Side-chain replacements in a nanobody against a UPF0033 domain

The nanobody covers a surface where a helix lies beside a pair of strands, with loops at the margins. The target is a UPF0033 domain-containing protein from Hyphomicrobiales, possibly a single domain of it. Every structure and binding effect described here is predicted by computation, not measured.

Target sequence: MTSIPLNLRGLKCPLPALRVRKALKGAAPGALFLVECTDPMAAIDIPNLMRETGDAIELSSSEGELLVFHIRKAAA

Starting nanobody, numbered sequentially rather than by an antibody scheme: EVQLVESGGGLVQPGRSLTLSCAASGFISSNATMGWYRQAPGKQRELVAAINRGIPRYADSVKGRFTISRDNAKNSIYLQMNSLRPEDTALYYCAAFEFRLNQLYWGQGTQVTVSS

Co-folded model of the target and the binder:
């Protein structure tokens, strides 16, 4: 399955989580997003958002300032 | 099983300082991101500060007054709060995200009250 890139580098809290919420709202079940952030606060905000929406983080990583999340829109 | 326990809250006068502590029981990797949220009565929960790999980030409302730090050996983070104002009054929560497990952990909160 192809991933949908979501480049959020340089954006500050709360913008990364808001952008993820907007993208997920319009996404089909099973859609996969590759999310890139550089704000450490996103590593708390984005997982917290997934708890609210019921969508899933399938992989995550932290390297230097770069934070990466593979986010799956919940299946029907 | 990981539990986060906050301490250091209390009642203080405006302009004074407090240090909050958050200790993790169980294993949290040194790569985890840890941070502090706060929630005042009738307000939305607000992320105050976070730290990852030694890189701190702060909400604009606390920049220059609050400092987050982490001691990996003690599995703990701290929030030094200087020049406290009445609007800093809130329940302060510790949070941690473990990248290896994709797991978010929360504490129970510690109350900070800034009042004359």
């Amino acid at each position: 399955m192809t991933s949908i890139p979501l480049n959020l580098r340089g954006l500050k809290c709360p913008l990364p989580a808001l952008r993820v919420r907007k993208a997920l709202k319009g996404a089909a079940p099973g859609a996969l997003f590759l999310v890139e952030c550089t704000d450490p606060m996103a590593a708390i905000d984005i997982p917290n958002l997934m708890r609210e929406t019921g969508d899933a983080i399938e992989l995550s990583s932290s390297e230097g300032e770069l934070l990466v999340f593979h986010i799956r829109k919940a299946a029907a | 099983e990981v539990q986060l326990v906050e301490s250091g809250g209390g009642l203080v006068q405006p302009g004074r300082s407090l240090t909050l502590s958050c200790a993790a029981s169980g294993f949290i990797s040194s790569n985890a991101t840890m941070g502090w949220y706060r929630q005042a009565p009738g307000k939305q929960r607000e992320l105050v500060a976070a730290i990852n790999r030694g890189i701190p980030r702060y909400a604009d409302s606390v920049k220059g007054r609050f400092t987050i730090s982490r001691d990996n050996a003690k599995n703990s983070i701290y929030l030094q709060m200087n020049s406290l104002r009445p609007e800093d009054t809130a329940l302060y929560y510790c949070a941690a995200f473990e990248f290896r497990l994709n797991q978010l952990y929360w504490g129970q909160g510690t109350q900070v009250t800034v009042s004359s």

At the outset, binder T33, Y37, L47, A95 and L104 gather around target I44 on the helix. CDR3 reaches across to the target strand running from I57 to E63, while CDR2 meets target D39 to M41 and S62 to E65. A script chooses the replacements, and each mutant is made from the running best and compared with it.

1. F99H replaces a CDR3 phenylalanine that rests against target A43, S60, S61, S62, L67 and F69. The mutant is predicted to bind far worse, so the starting design remains the running best. Histidine keeps the backbone hydrogen bond to target S60 but packs only against S60 and S62. Its smaller, more polar ring probably suits the nonpolar part of this site poorly.

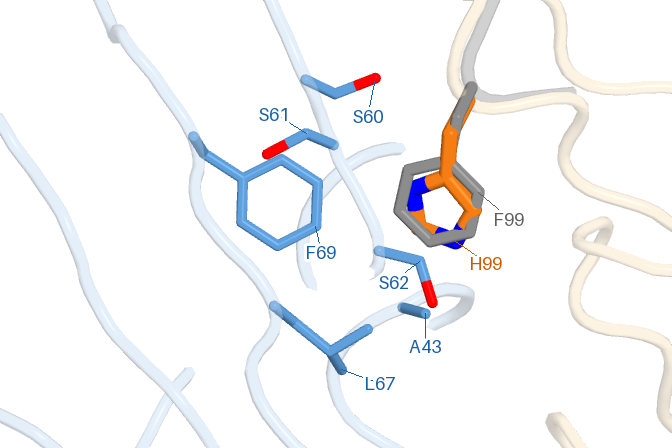
F99H beside target A43, S60 to S62, L67 and F69, with the old side chain gray, the new one orange and target residues blue. In every panel, a dashed line is a polar contact in that particular model; the text counts only contacts that most of the models share.

2. T33V alters a CDR1 threonine touching A43 and I44 on the target helix. It is expected to help greatly, and the mutant becomes the running best. Valine keeps those contacts and adds target P40, while binder R53 gains a hydrogen bond to the backbone of target G64. Exchanging a hydroxyl for a methyl likely matches this nonpolar patch without adding much bulk.

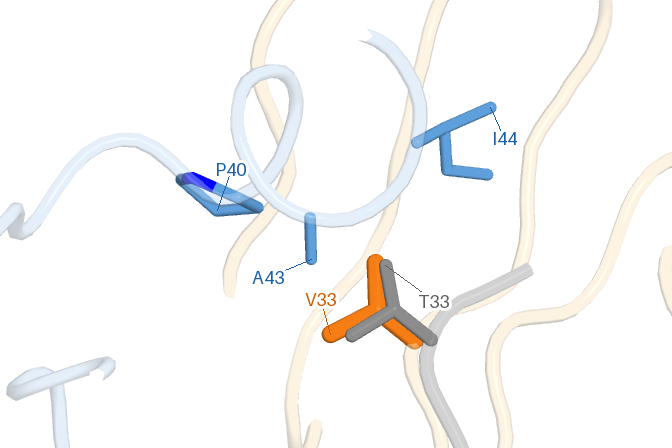
T33V with target P40, A43 and I44.

3. I55R puts a positive charge in CDR2, where isoleucine leans on target loop residue E65. Predicted binding is about the same, and I55 stays. Arginine forms a salt bridge with that glutamate, but the cost of drawing both charges out of water may cancel the benefit.

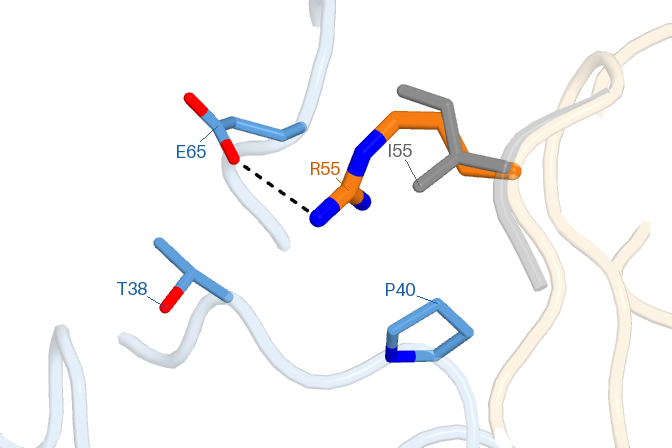
I55R with target T38, P40 and E65.

4. N52Q lengthens a CDR2 asparagine that, in the running best, touches target P40 and hydrogen-bonds to the backbone of G64. The replacement is expected neither to help nor to hurt and is set aside. Glutamine bonds to target S62 instead, plausibly an even trade between polar contacts.

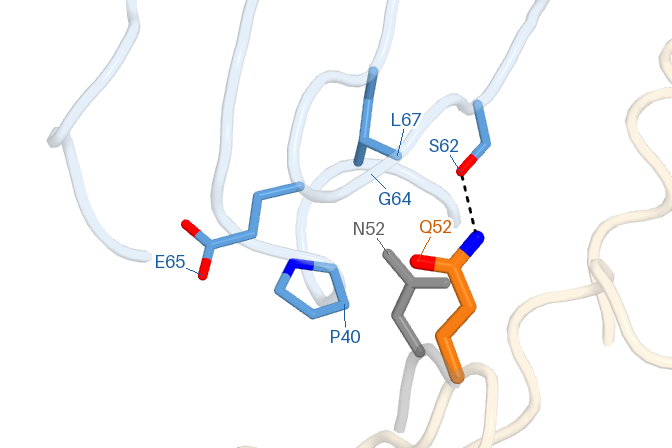
N52Q with target P40, S62, G64, E65 and L67.

5. V33Y places an aromatic ring where the CDR1 valine meets target P40, A43 and I44. This mutant is predicted to bind worse, and valine stays. Tyrosine additionally reaches target L67, but binder A50 and N52 lose target P40, and binder R53 loses its hydrogen bond to target S62. The larger side chain seems to displace CDR2.

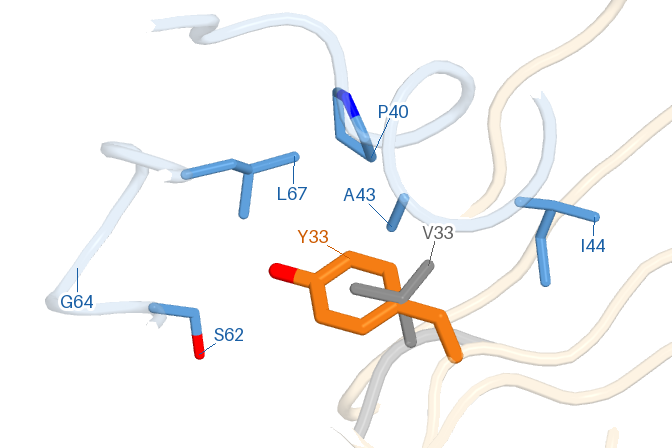
V33Y with target P40, A43, I44 and L67.

6. N31L/V33D changes two CDR1 residues, an asparagine that grazes target S62 and the valine on target P40, A43 and I44. Together they are expected to hurt badly, and neither is kept. The mutant cannot be placed reliably on the target, so its contacts are unknown. A carboxylate against a nonpolar patch is a likely cause, although N31L may contribute.

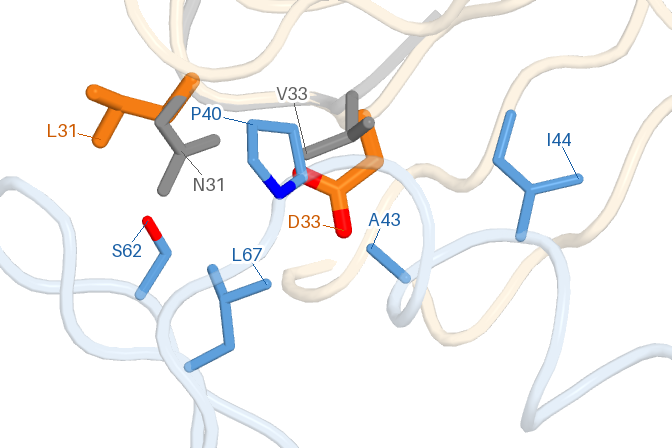
N31L/V33D laid onto the earlier design's pose, with target P40, A43, I44, S62 and L67.

7. A95V enlarges an alanine at the base of CDR3 that touches target I44. The mutant is predicted to bind better and becomes the running best, now T33V/A95V. Valine meets the same isoleucine, probably filling the space beside it more fully. Nearby, binder Y37 switches its hydrogen bond from target D45 to N48, and binder L104 loses contact with that asparagine.

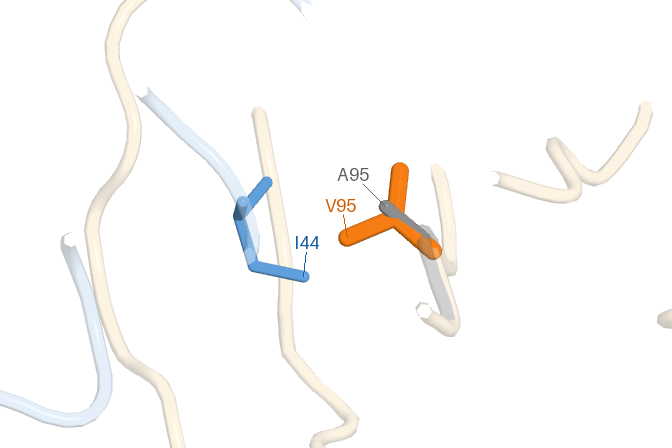
A95V with target I44.

8. A96I/F99D pairs replacements in CDR3, where A96 has no lasting contact and F99 lies on target S60 to S62, L67 and F69. Binding is predicted to be far worse, and the pair is dropped. I96 also makes no stable contact, and D99 retains only the backbone hydrogen bond to target S60. Lost ring packing is the likeliest explanation, though the replacements are not separated here.

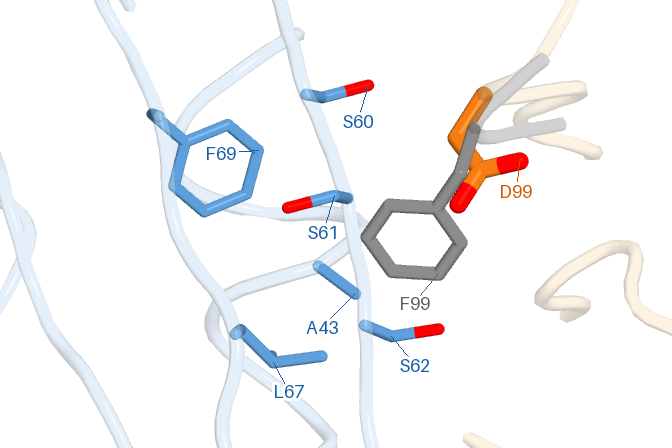
F99D with target A43, S60 to S62, L67 and F69.

9. F99V exchanges the same ring, which spans the target's strand serines, L67 and F69, for a short nonpolar branch. It is expected to hurt severely and is rejected. Valine keeps the backbone bond but packs only on target S60 and S61. Nonpolar character apparently does not suffice without the ring's reach.

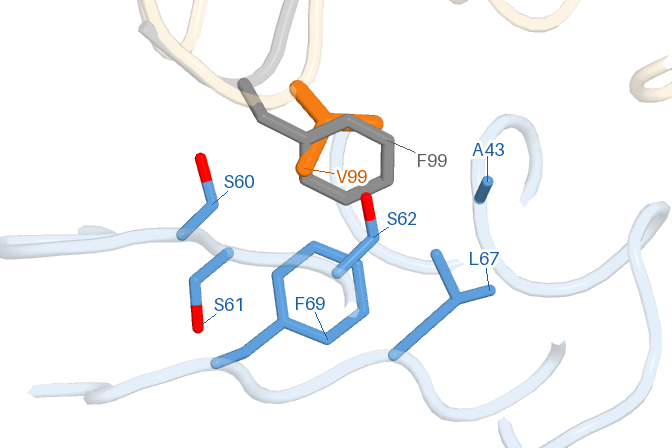
F99V with target A43, S60 to S62, L67 and F69.

10. L104F replaces a CDR3 leucine that sits on target I44 and P47 and bonds through its backbone to target R51. The mutant is predicted to bind worse, so leucine remains. Phenylalanine adds target N48 but loses the R51 bond, and binder V33 and A50 part from target P40. Extra bulk may shift the nanobody on the helix.

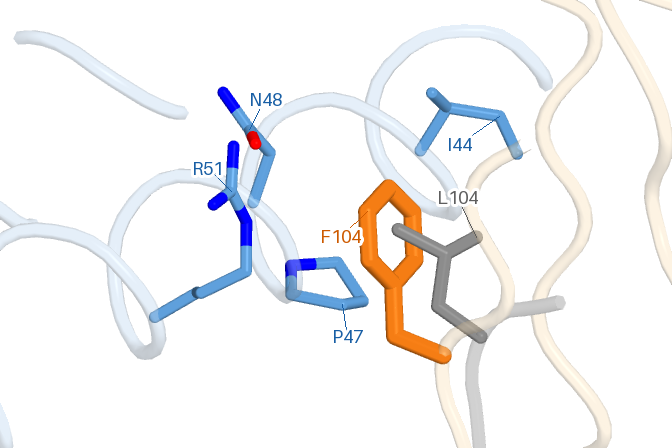
L104F with target I44, P47, N48 and R51.

11. A96V enlarges the CDR3 alanine that has no persistent target partner. No appreciable change in binding is predicted, and alanine stays. Valine finds no partner either, suggesting that this side chain faces away from the interface.

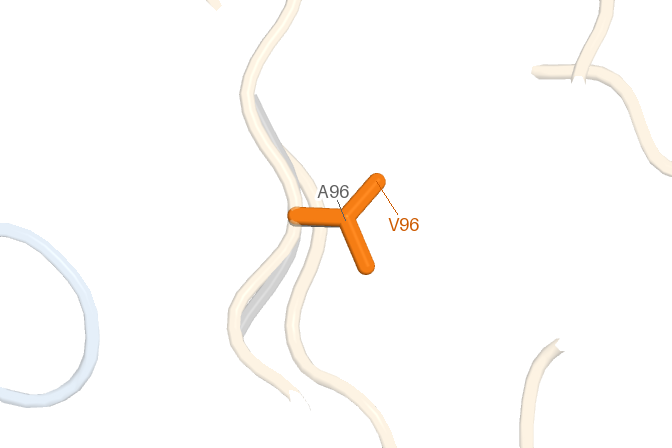
A96V, with no target residue near enough to draw.

12. N52W introduces a large ring in place of the CDR2 asparagine contacting target P40 and the G64 backbone. The mutant is predicted to bind about equally well and is not adopted. Tryptophan spreads over target P40, S62, E65 and L67, but the G64 bond disappears, binder V33 and A50 lose target P40, and binder I55 loses target E65. Gains and losses appear to balance.

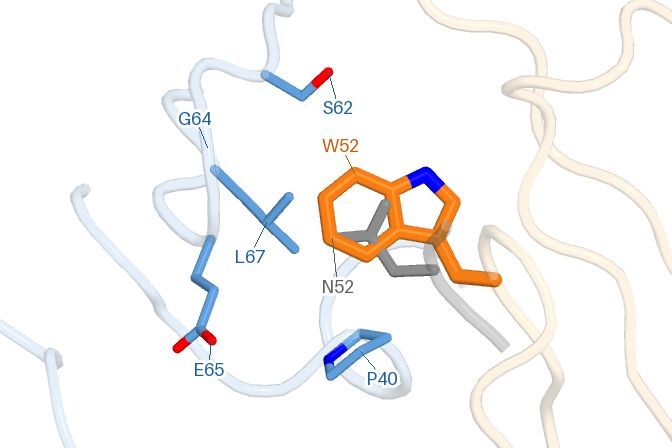
N52W with target P40, S62, G64, E65 and L67.

13. Y58F removes the hydroxyl from a CDR2 tyrosine that only brushes target M41. The expected effect is negligible, leaving the running best unchanged. Phenylalanine is just as peripheral, so the hydroxyl probably contributes little.

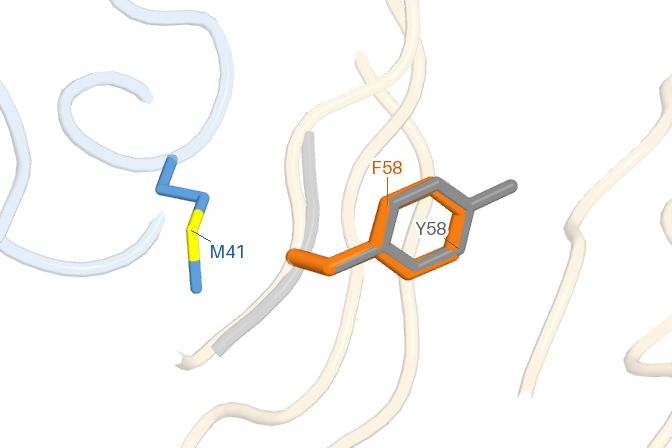
Y58F with target M41.

14. F99Y adds a hydroxyl to the CDR3 ring lying against target S60 to S62, L67 and F69. The mutant is predicted to bind far worse and is discarded. Tyrosine keeps most contacts, trading target F69 for A43, while binder V33 and A50 lose target P40. These shifts hardly explain so large an effect, but burying the hydroxyl without a partner might.

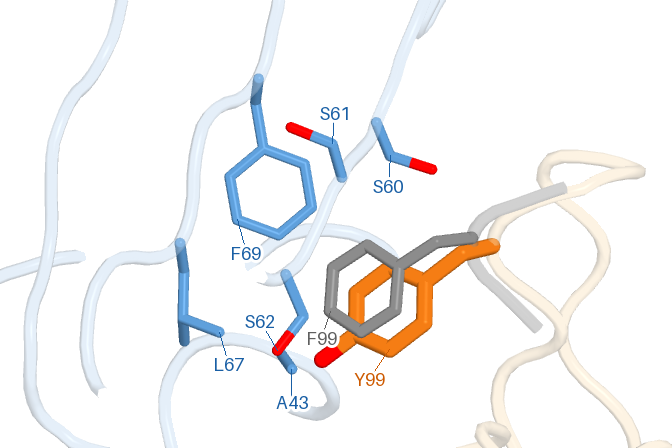
F99Y with target A43, S60 to S62, L67 and F69.

15. N31H/R57H replaces the CDR1 asparagine skimming target S62 and a CDR2 arginine that lies along target D39, P40 and M41, salt-bridged to D39. The combination is expected to hurt greatly and is not kept. H31 has no regular contact, while H57 keeps target P40 and M41 but loses D39. Leaving that aspartate unpartnered may matter, although neither replacement is tested alone.

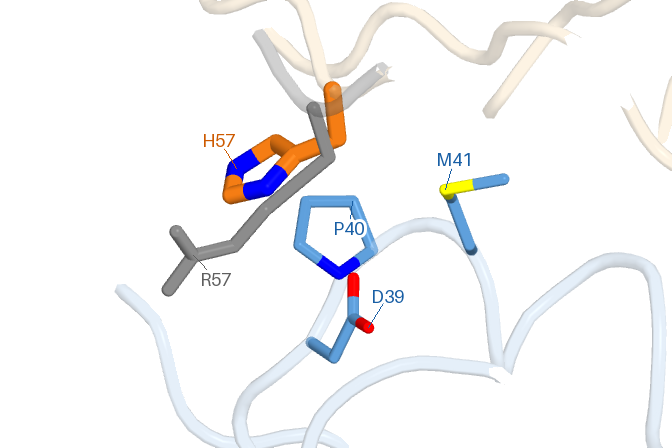
R57H with target D39, P40 and M41.

16. N102Q extends a CDR3 asparagine that packs against target I57 and L59 and hydrogen-bonds to the E58 and S60 backbone and the S60 side chain. Predicted binding holds roughly level, and asparagine stays. Glutamine keeps the packing without the hydrogen bonds, which suggests that they offer little advantage over bonds to water.

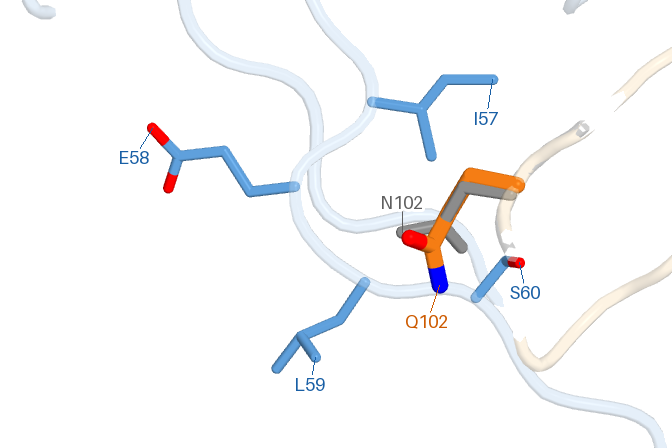
N102Q with target I57, E58, L59 and S60.

17. V33T restores the original threonine where valine contacts target P40, A43 and I44. The reversal is expected to hurt, so valine is retained. Threonine loses target P40, and binder N52 and R53 lose their bonds to the target G64 backbone. This supports a preference for a compact nonpolar side chain even with binder V95 present.

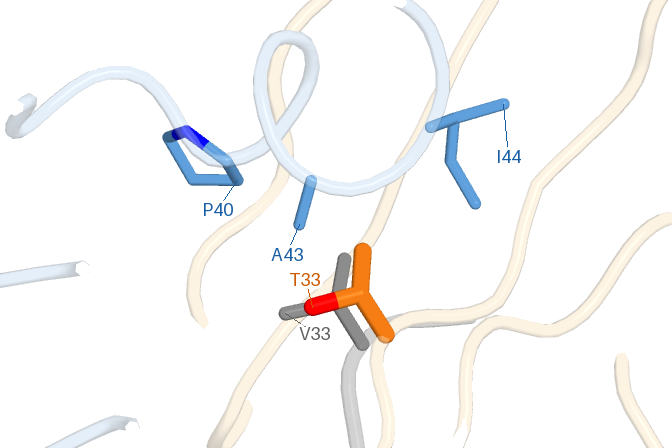
V33T with target P40, A43 and I44.

18. R57S/L101T shortens the CDR2 arginine on target D39, P40 and M41 and changes a CDR3 leucine with no consistent target contact. The mutant is predicted to bind better, and both replacements enter the running best. Serine keeps target P40 and M41 and trades the D39 salt bridge for a hydrogen bond, while T101 stays free of stable contacts. Binder I55 now reaches target P40, although binder F99 loses target F69. A smaller partner for the aspartate may let CDR2 settle closer, but the gain cannot be assigned to either replacement alone.

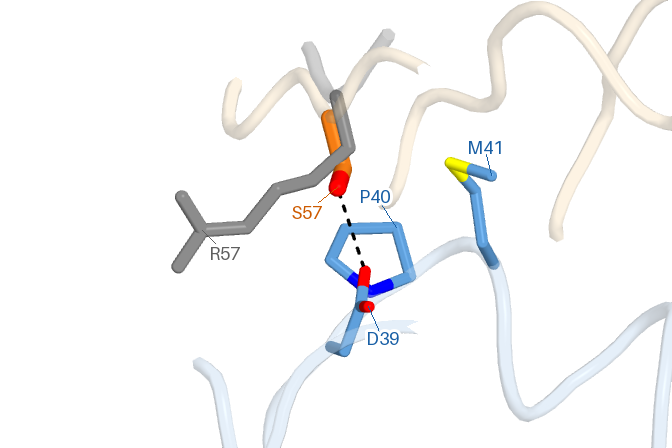
R57S with target D39, P40 and M41.

19. P56W/N102W puts tryptophans in place of a CDR2 proline at the fringe of target P40 and the CDR3 asparagine on target I57, L59 and S60. Far worse binding is predicted, and the running best stands. W56 remains marginal, while W102 lies along target I57 to S60 without hydrogen bonds. Since glutamine gives up such bonds at little predicted cost, excess bulk or a CDR2 reshaped by losing proline seems more likely, and this mutant cannot distinguish them.

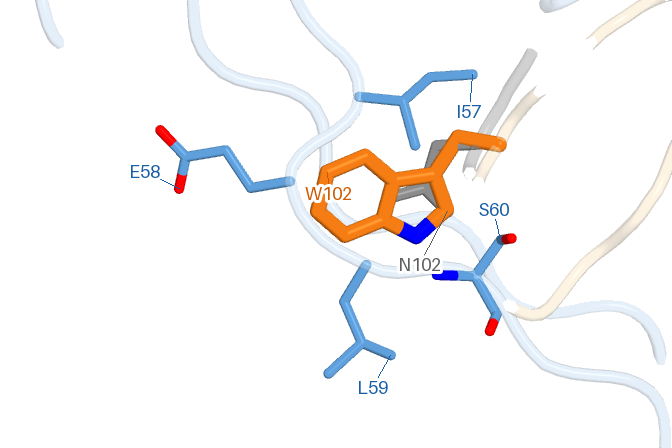
N102W with target I57, E58, L59 and S60.

The best design overall is T33V/R57S/A95V/L101T, from mutant 18. It is predicted to bind far better than the starting nanobody, and its interface is modelled with confidence.

Final sequence: EVQLVESGGGLVQPGRSLTLSCAASGFISSNAVMGWYRQAPGKQRELVAAINRGIPSYADSVKGRFTISRDNAKNSIYLQMNSLRPEDTALYYCVAFEFRTNQLYWGQGTQVTVSS

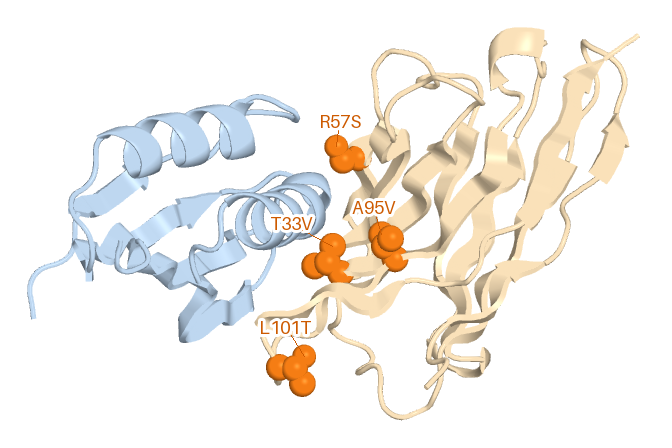
The final complex, with the target pale blue, the binder pale orange and side chains that differ from the start as orange spheres.

On the target helix, the predictions favor compact nonpolar binder side chains: valine at 33 against target P40 and A43, valine at 95 against target I44, and leucine at 104 over target I44, P47 and N48. On the strands they strongly favor phenylalanine at 99. Binder Y37, L47, A50, R53 and F97 also form the interface but are never varied. At binder 57, a serine hydrogen-bonded to target D39 is favored, with the caveat that it is tested only alongside T101.

The predictions argue against aromatic bulk at binder 33 or 104, polarity at 33, and smaller or more polar residues at 99. The pairs N31H/R57H and P56W/N102W are also disfavored. An added salt bridge at binder 55 or a larger ring at 52 brings no expected gain, so this surface appears to reward close fit more than additional contacts.